A binder for this four-helix bundle protein from Deinococci had to match a chemically mixed site, where helical leucines and a cysteine lay close to glutamates and polar loops. Covering nonpolar surface releases water favorably, but covering a charge is costly unless a partner replaces the water it loses. All structures and outcomes here were computed rather than measured, so every effect on binding is a prediction.

Target sequence: MDKQRKARPLSSNGFFGFEQLEVYHLSVALSVQVYQLSEAFPEKERFGLTSQLRRAANSIALNIAEGKGRSSDKDFCRFLYQARGSLLETVCSLHLAVELGFLQQAAVQPLYDQASTLNGKLNALLKSLDTNFNRTLTIDHGP

Starting binder: MKLSPEELNQRILRLAVRILMTLKQAKNSTDPDDLDEAEAQAAELLEEIRRLFHDYGITDEFLKAVLRAAERKYAEFRARLAQ

The binder was an 83-residue miniprotein of three helices, which met the target mainly through helices 1 and 3. At each step a script introduced one or more mutations into the incumbent, the best design so far. Mutations were carried forward only when the variant replaced the incumbent.

## Step 1: Charge reversal at position 6

E6->R was predicted to impair binding severely. The glutamate, near the start of helix 1, had only grazed target F47, and the variant could not be placed reliably on the target. Arginine reversed the charge and lengthened the side chain, but so faint a contact did not explain so large a loss.

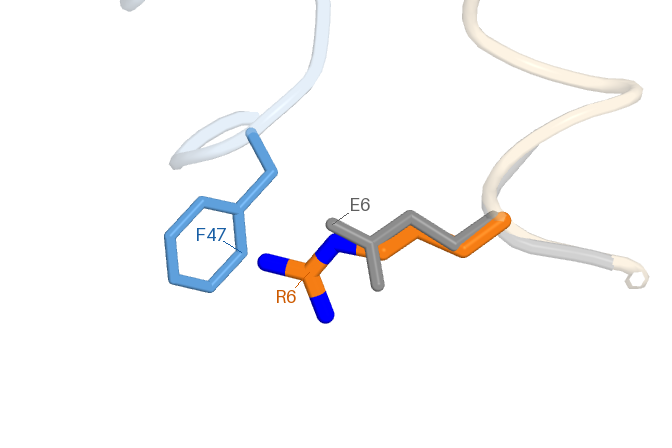
E6->R near target F47, overlaid on the incumbent's pose, with the old side chain gray, the new one orange and target residues blue. In every panel, a dashed line is a polar contact in that particular model; the text follows the consensus of the predictions, so the two can differ.

## Step 2: Methionine at position 20

L20->M gave a poorer predicted binder. From helix 1, the leucine had rested against target C92 and L96, whereas methionine kept only C92. Both side chains are nonpolar, which suggested a problem of shape: a branched residue probably filled this space better than a flexible, unbranched one.

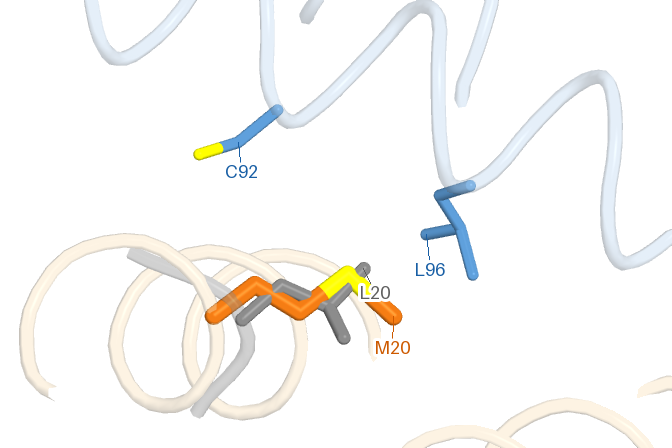
L20->M beside target C92 and L96.

## Step 3: Tyrosine at position 72

With R72->Y, the design came out far behind in the prediction. The arginine on helix 3 had formed a salt bridge with target E99, and no dependable complex emerged for the variant. Tyrosine can donate a hydrogen bond but has no positive charge, so the lost ion pair was a likely cause.

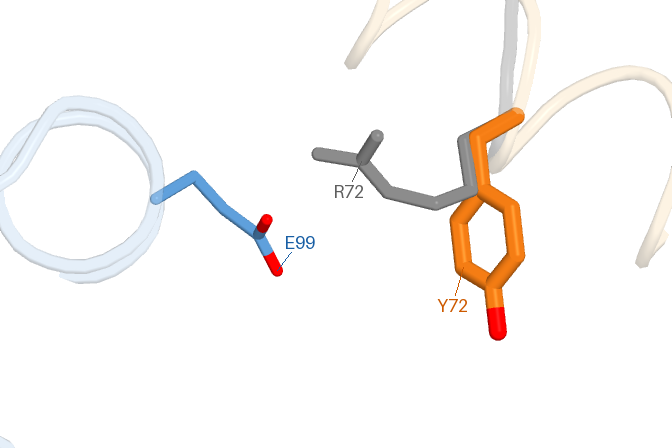
R72->Y and target E99, with the variant superimposed on the incumbent's pose.

## Step 4: Phenylalanine at position 24

K24->F was predicted to improve binding, and the variant became the incumbent. The lysine, late in helix 1, had leaned on target L88 alone. Phenylalanine kept that contact and also reached target C92, L137 and I139. The ring apparently joined nonpolar surfaces from a helix and a loop, without the cost of bringing a charge among them.

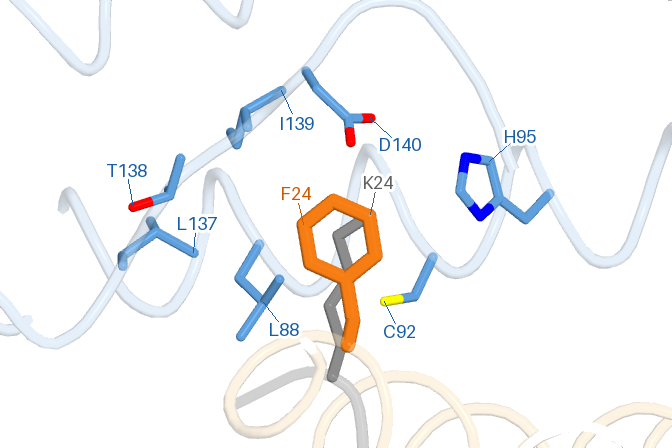
K24->F among target L88, C92, H95 and the loop from L137 to D140.

## Step 5: Glutamine at position 14

R14->Q left predicted binding essentially unchanged and was not kept. In the incumbent, this helix 1 arginine only brushed target Q52 and R55, and glutamine brushed Q52 alone. Removing a positive charge near R55 could in principle relieve repulsion, but the arginines were probably too loosely associated for it to matter.

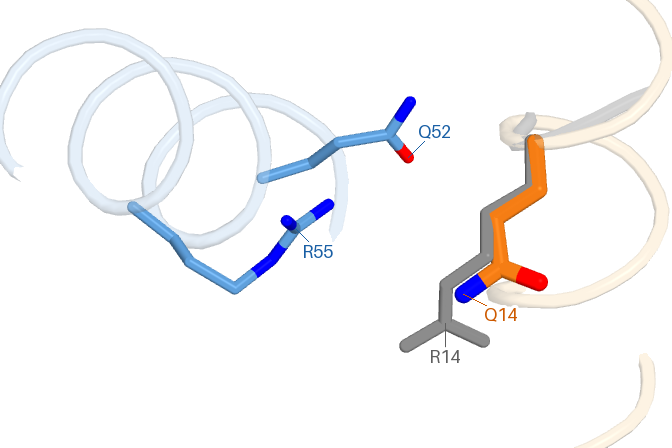
R14->Q near target Q52 and R55.

## Step 6: Positions 20, 66 and 72

The combination L20->E/V66->M/R72->Y was a much poorer predicted binder. Binder L20 had lain against target C92, H95 and L96, while on helix 3, V66 had met target L100 and R72 had paired with target E99. The variant had no credible bound arrangement. Burying a carboxylate at position 20 was plausibly costly, but R72->Y had already been damaging alone, and the blame could not be divided.

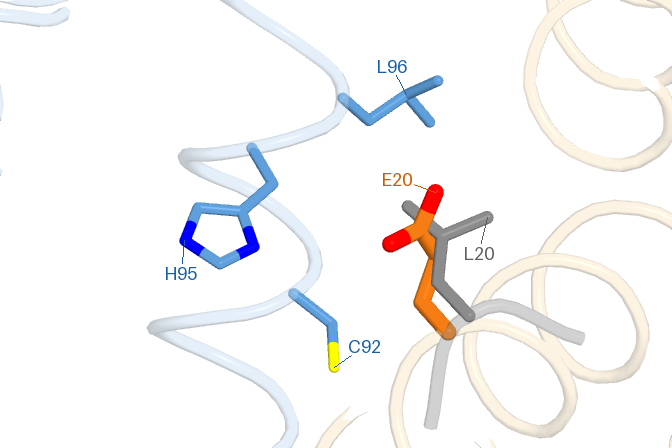
L20->E with target C92, H95 and L96.

## Step 7: Isoleucine at position 20

L20->I came out level with the incumbent in the prediction. Isoleucine preserved the contacts with target C92, H95 and L96, and nearby binder V17 gained one with C92. Unlike methionine, this branched isomer seemed to fill the space about as well as leucine. With no clear gain, L20 stayed.

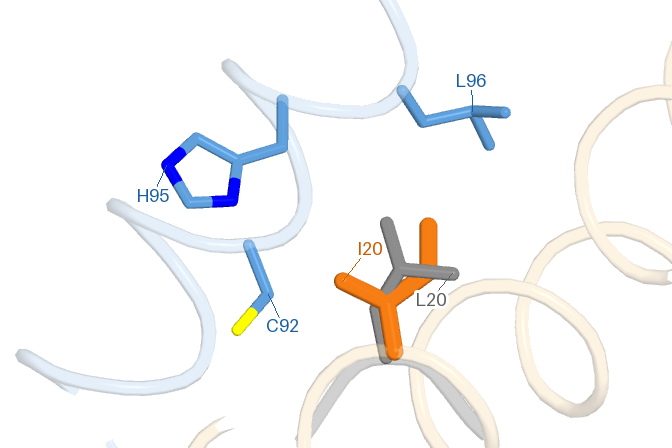
L20->I against target C92, H95 and L96.

## Step 8: Positions 10, 13 and 72

Q10->M/L13->R/R72->Y was predicted to impair binding greatly. On helix 1, Q10 had hydrogen-bonded to the backbone of target F47, and L13 had covered target G48 and L49. The variant found no convincing placement. Methionine lacked the amide for that hydrogen bond, arginine brought charge to a nonpolar contact, and tyrosine gave up the salt bridge to target E99. Any could have contributed, and neither helix 1 mutation was tested separately.

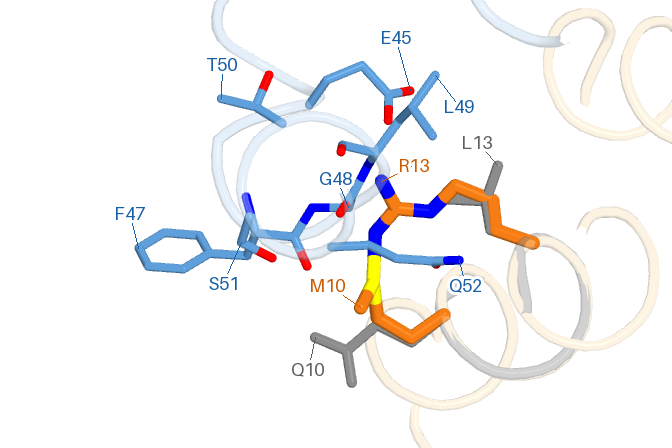
Q10->M/L13->R overlaid on the incumbent's pose, with target E45 and F47 through Q52.

## Step 9: Isoleucine at position 17

V17->I made no appreciable difference to predicted binding. The valine, midway along helix 1, touched target S93, and isoleucine extended to target Q52 and L96 as well. The added carbon met partly polar surroundings, where extra contact may have been worth little. Valine was retained.

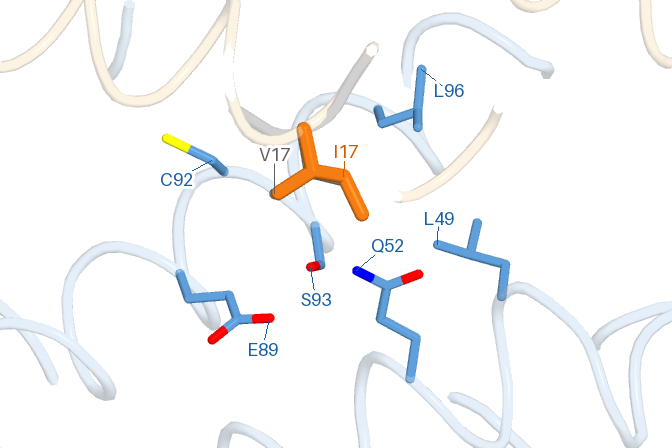
V17->I amid target L49, Q52, E89, C92, S93 and L96.

## Step 10: Positions 22, 34 and 63

T22->V/D34->E/L63->N came out ahead in the prediction, and all three mutations joined F24 in the incumbent. They lay on helices 1, 2 and 3, respectively, and none made a persistent target contact before or after. The contacts therefore did not explain the gain. An effect on the binder's own fold was possible, since glutamate favors helices more than aspartate does, but no single mutation could be credited.

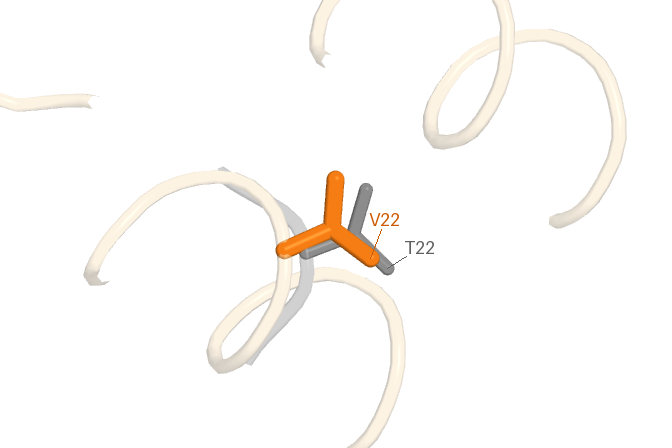
T22->V, with no target residue near enough to be drawn.

## Step 11: Arginine at position 6 in a new background

This time E6->R was neither a better nor a poorer predicted binder, and it was set aside. Glutamate and arginine both lay against target F47, although binder A69 lost its contact with target E99. The contrast with step 1 suggested that the earlier penalty depended on the rest of the design and was no general intolerance of positive charge here.

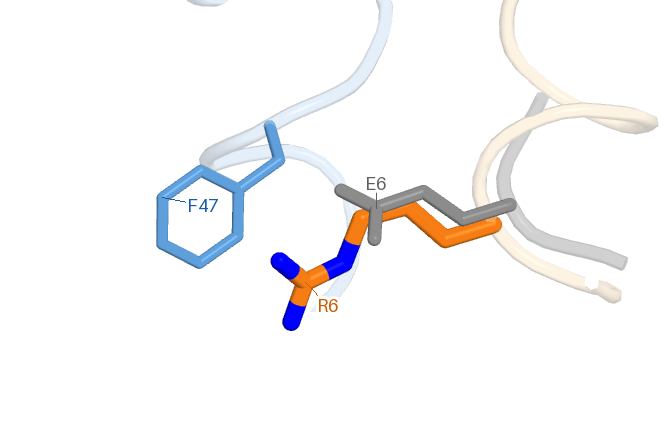
E6->R beside target F47.

## Step 12: Histidine at position 9

N9->H yielded a better predicted binder and was carried forward. The helix 1 asparagine had scarcely reached target G48, whereas histidine lay against target E45 and hydrogen-bonded to it. Elsewhere, binder F62 gained contact with target K44, and binder A69 lost contact with target E99. The imidazole probably suited this polar spot by offering both a flat packing surface and a donor for the carboxylate.

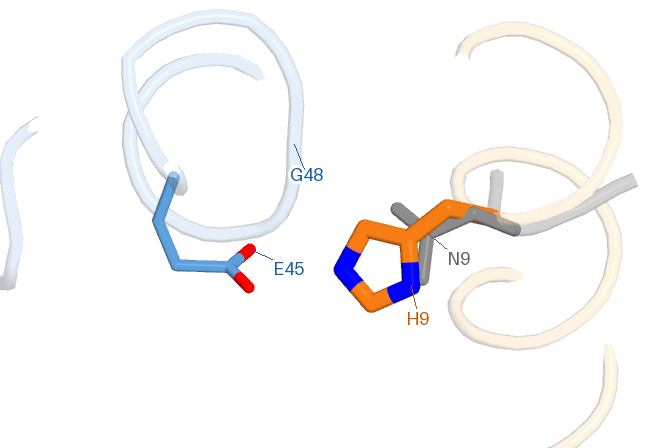
N9->H with target E45 and G48.

## Step 13: Positions 17, 24 and 69

V17->I/F24->L/A69->M fell far behind in the prediction. Binder I17 made firmer contact with target S93 and L96, as did M69 on helix 3 with target L96 and E99. At position 24, however, the ring had spanned target L88, C92, H95 and I139, and leucine held only L88. That shrinkage was the likeliest cause, given step 4 and the earlier neutrality of V17->I, although a penalty from M69 could not be excluded.

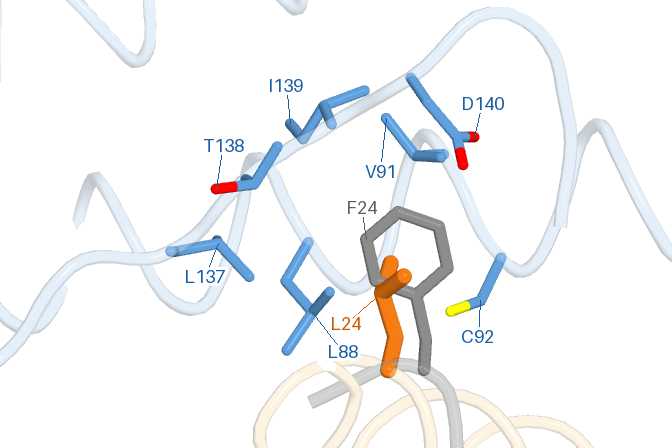
F24->L among target L88, V91, C92 and the loop from L137 to D140.

## Step 14: Arginine at position 6 alongside H9

Predicted binding held steady when E6->R was introduced into the incumbent carrying H9. Either side chain rested on target F47, presumably through its methylene groups, which would leave the terminal charge with little role in this background. E6 remained.

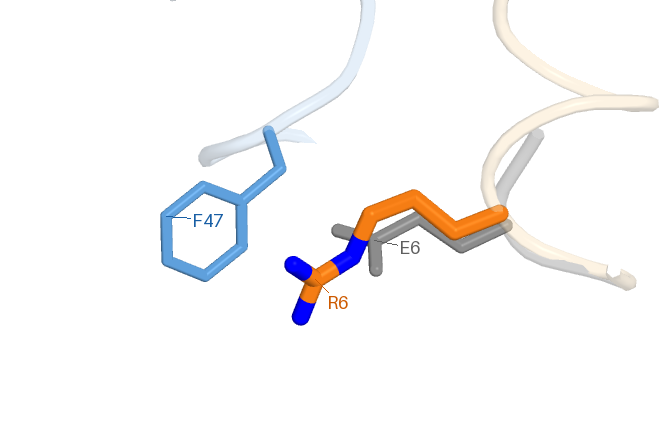
E6->R next to target F47.

## Step 15: Glutamate at position 25

Q25->E roughly tied with the incumbent in the prediction and was not adopted. Both residues, late in helix 1, lay against target L88. They are nearly identical in shape, and the new charge could probably stay in water while the carbon chain maintained the contact.

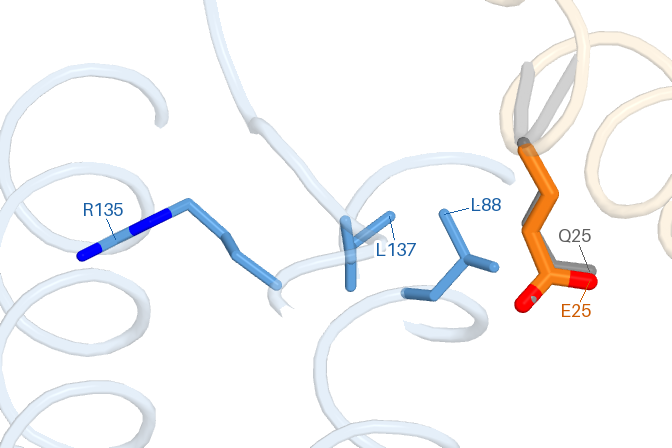
Q25->E near target L88, R135 and L137.

## Step 16: Positions 17, 20 and 34

A far poorer predicted binder resulted from V17->Y/L20->A/E34->D. Binder V17 had sat lightly among target Q52, E89, C92, S93 and L96, and L20 had covered target C92, H95 and L96. Binder E34 by now formed a salt bridge with target R135. No trustworthy complex was obtained for the variant. Tyrosine may have crowded the interface, alanine may have left a cavity, and aspartate may have fallen short of R135, but these effects were not separable.

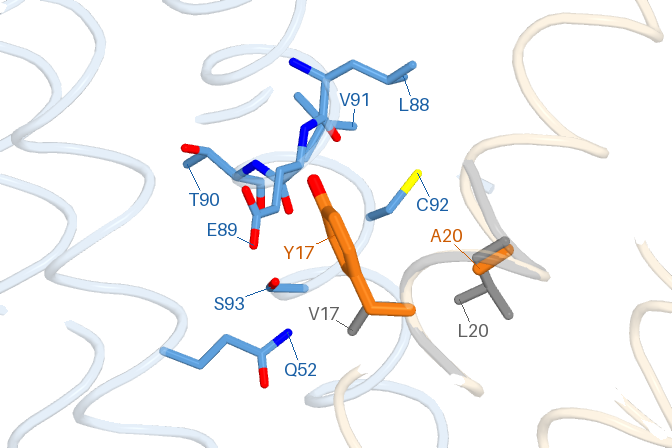
V17->Y/L20->A superimposed on the incumbent's pose, with target Q52 and L88 through S93.

## Step 17: Valine at position 69

A69->V was predicted neither to improve nor to impair binding appreciably, so alanine stayed. Valine turned glancing contacts from helix 3 with target L96 and E99 into closer packing. Binder F24 gained target L137, and binder K73 touched and hydrogen-bonded to target H95, but L20 and F24 both lost H95. The gains and losses appeared to cancel.

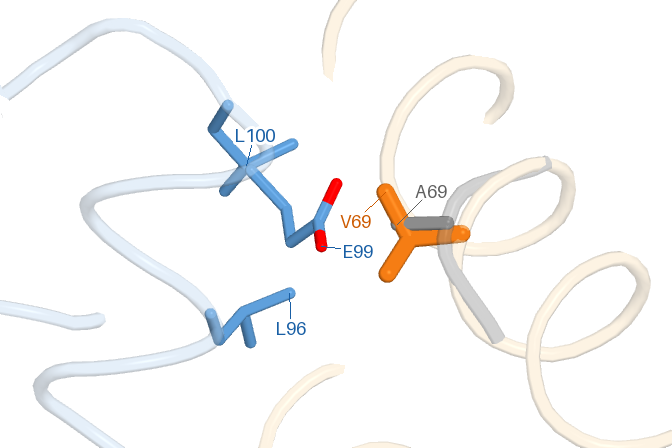
A69->V beside target L96, E99 and L100.

## Step 18: Leucine at position 66

V66->L was predicted to impair binding sharply and was discarded. The helix 3 valine had met target L100, and leucine reached target L96 too. Meanwhile binder L20 lost target H95, and binder F24 lost target C92. The longer side chain may have acted as a wedge, adding local contact while disturbing the fit of helix 1.

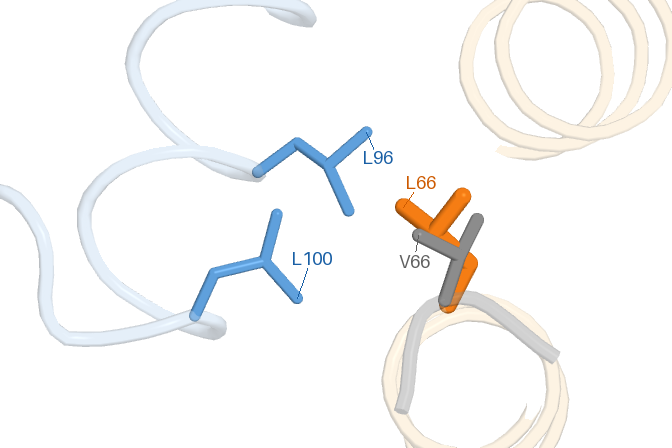
V66->L against target L96 and L100.

## The resulting design

The best design was the incumbent from step 12, carrying N9->H/T22->V/K24->F/D34->E/L63->N. It was a far better predicted binder than the start, and its interface was modeled with confidence.

Final binder: MKLSPEELHQRILRLAVRILMVLFQAKNSTDPDELDEAEAQAAELLEEIRRLFHDYGITDEFNKAVLRAAERKYAEFRARLAQ

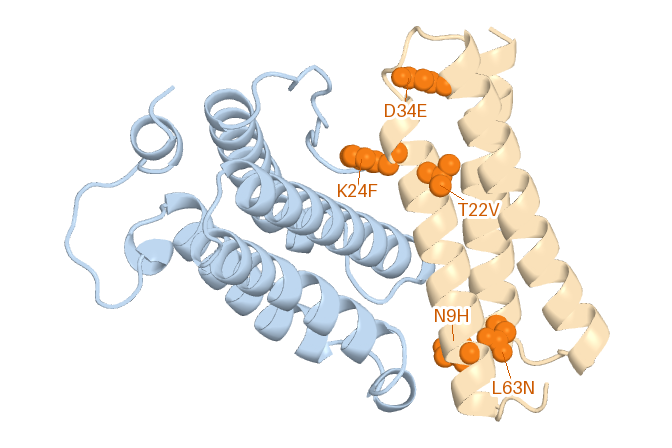
The whole final complex, with the target pale blue, the binder pale orange and side chains that differ from the start as orange spheres.

The predictions favored a closely fitted nonpolar center on helix 1, facing target L88, C92, H95 and L96. It called for leucine or isoleucine at binder position 20 and a phenylalanine ring at 24 that reached the target loop at I139. Binder L13, M21 and F62 supplied further packing, although none was varied alone, and a compact valine at 66 suited target L100.

Around this center, the favored design offered polar partners. Histidine at binder position 9 for target E45 and arginine at 72 for target E99 had the support of single mutations. The hydrogen bond from binder Q10 to the target F47 backbone, and the salt bridges from binder K27, E34 and K73 to target D140, R135 and E99, respectively, appeared in the final model without being tested in isolation.

The predictions argued against methionine at binder position 20, leucine at 66 and tyrosine at 72. Less certainly, because the mutations came in groups, they disfavored charge at 13 or 20, alanine at 20, a bulky ring at 17 and leucine at 24. Modest changes at 14, 17, 25 and 69 brought no predicted gain, even when they added contacts. Extra contact was favored where its chemistry matched the target and the central packing stayed intact.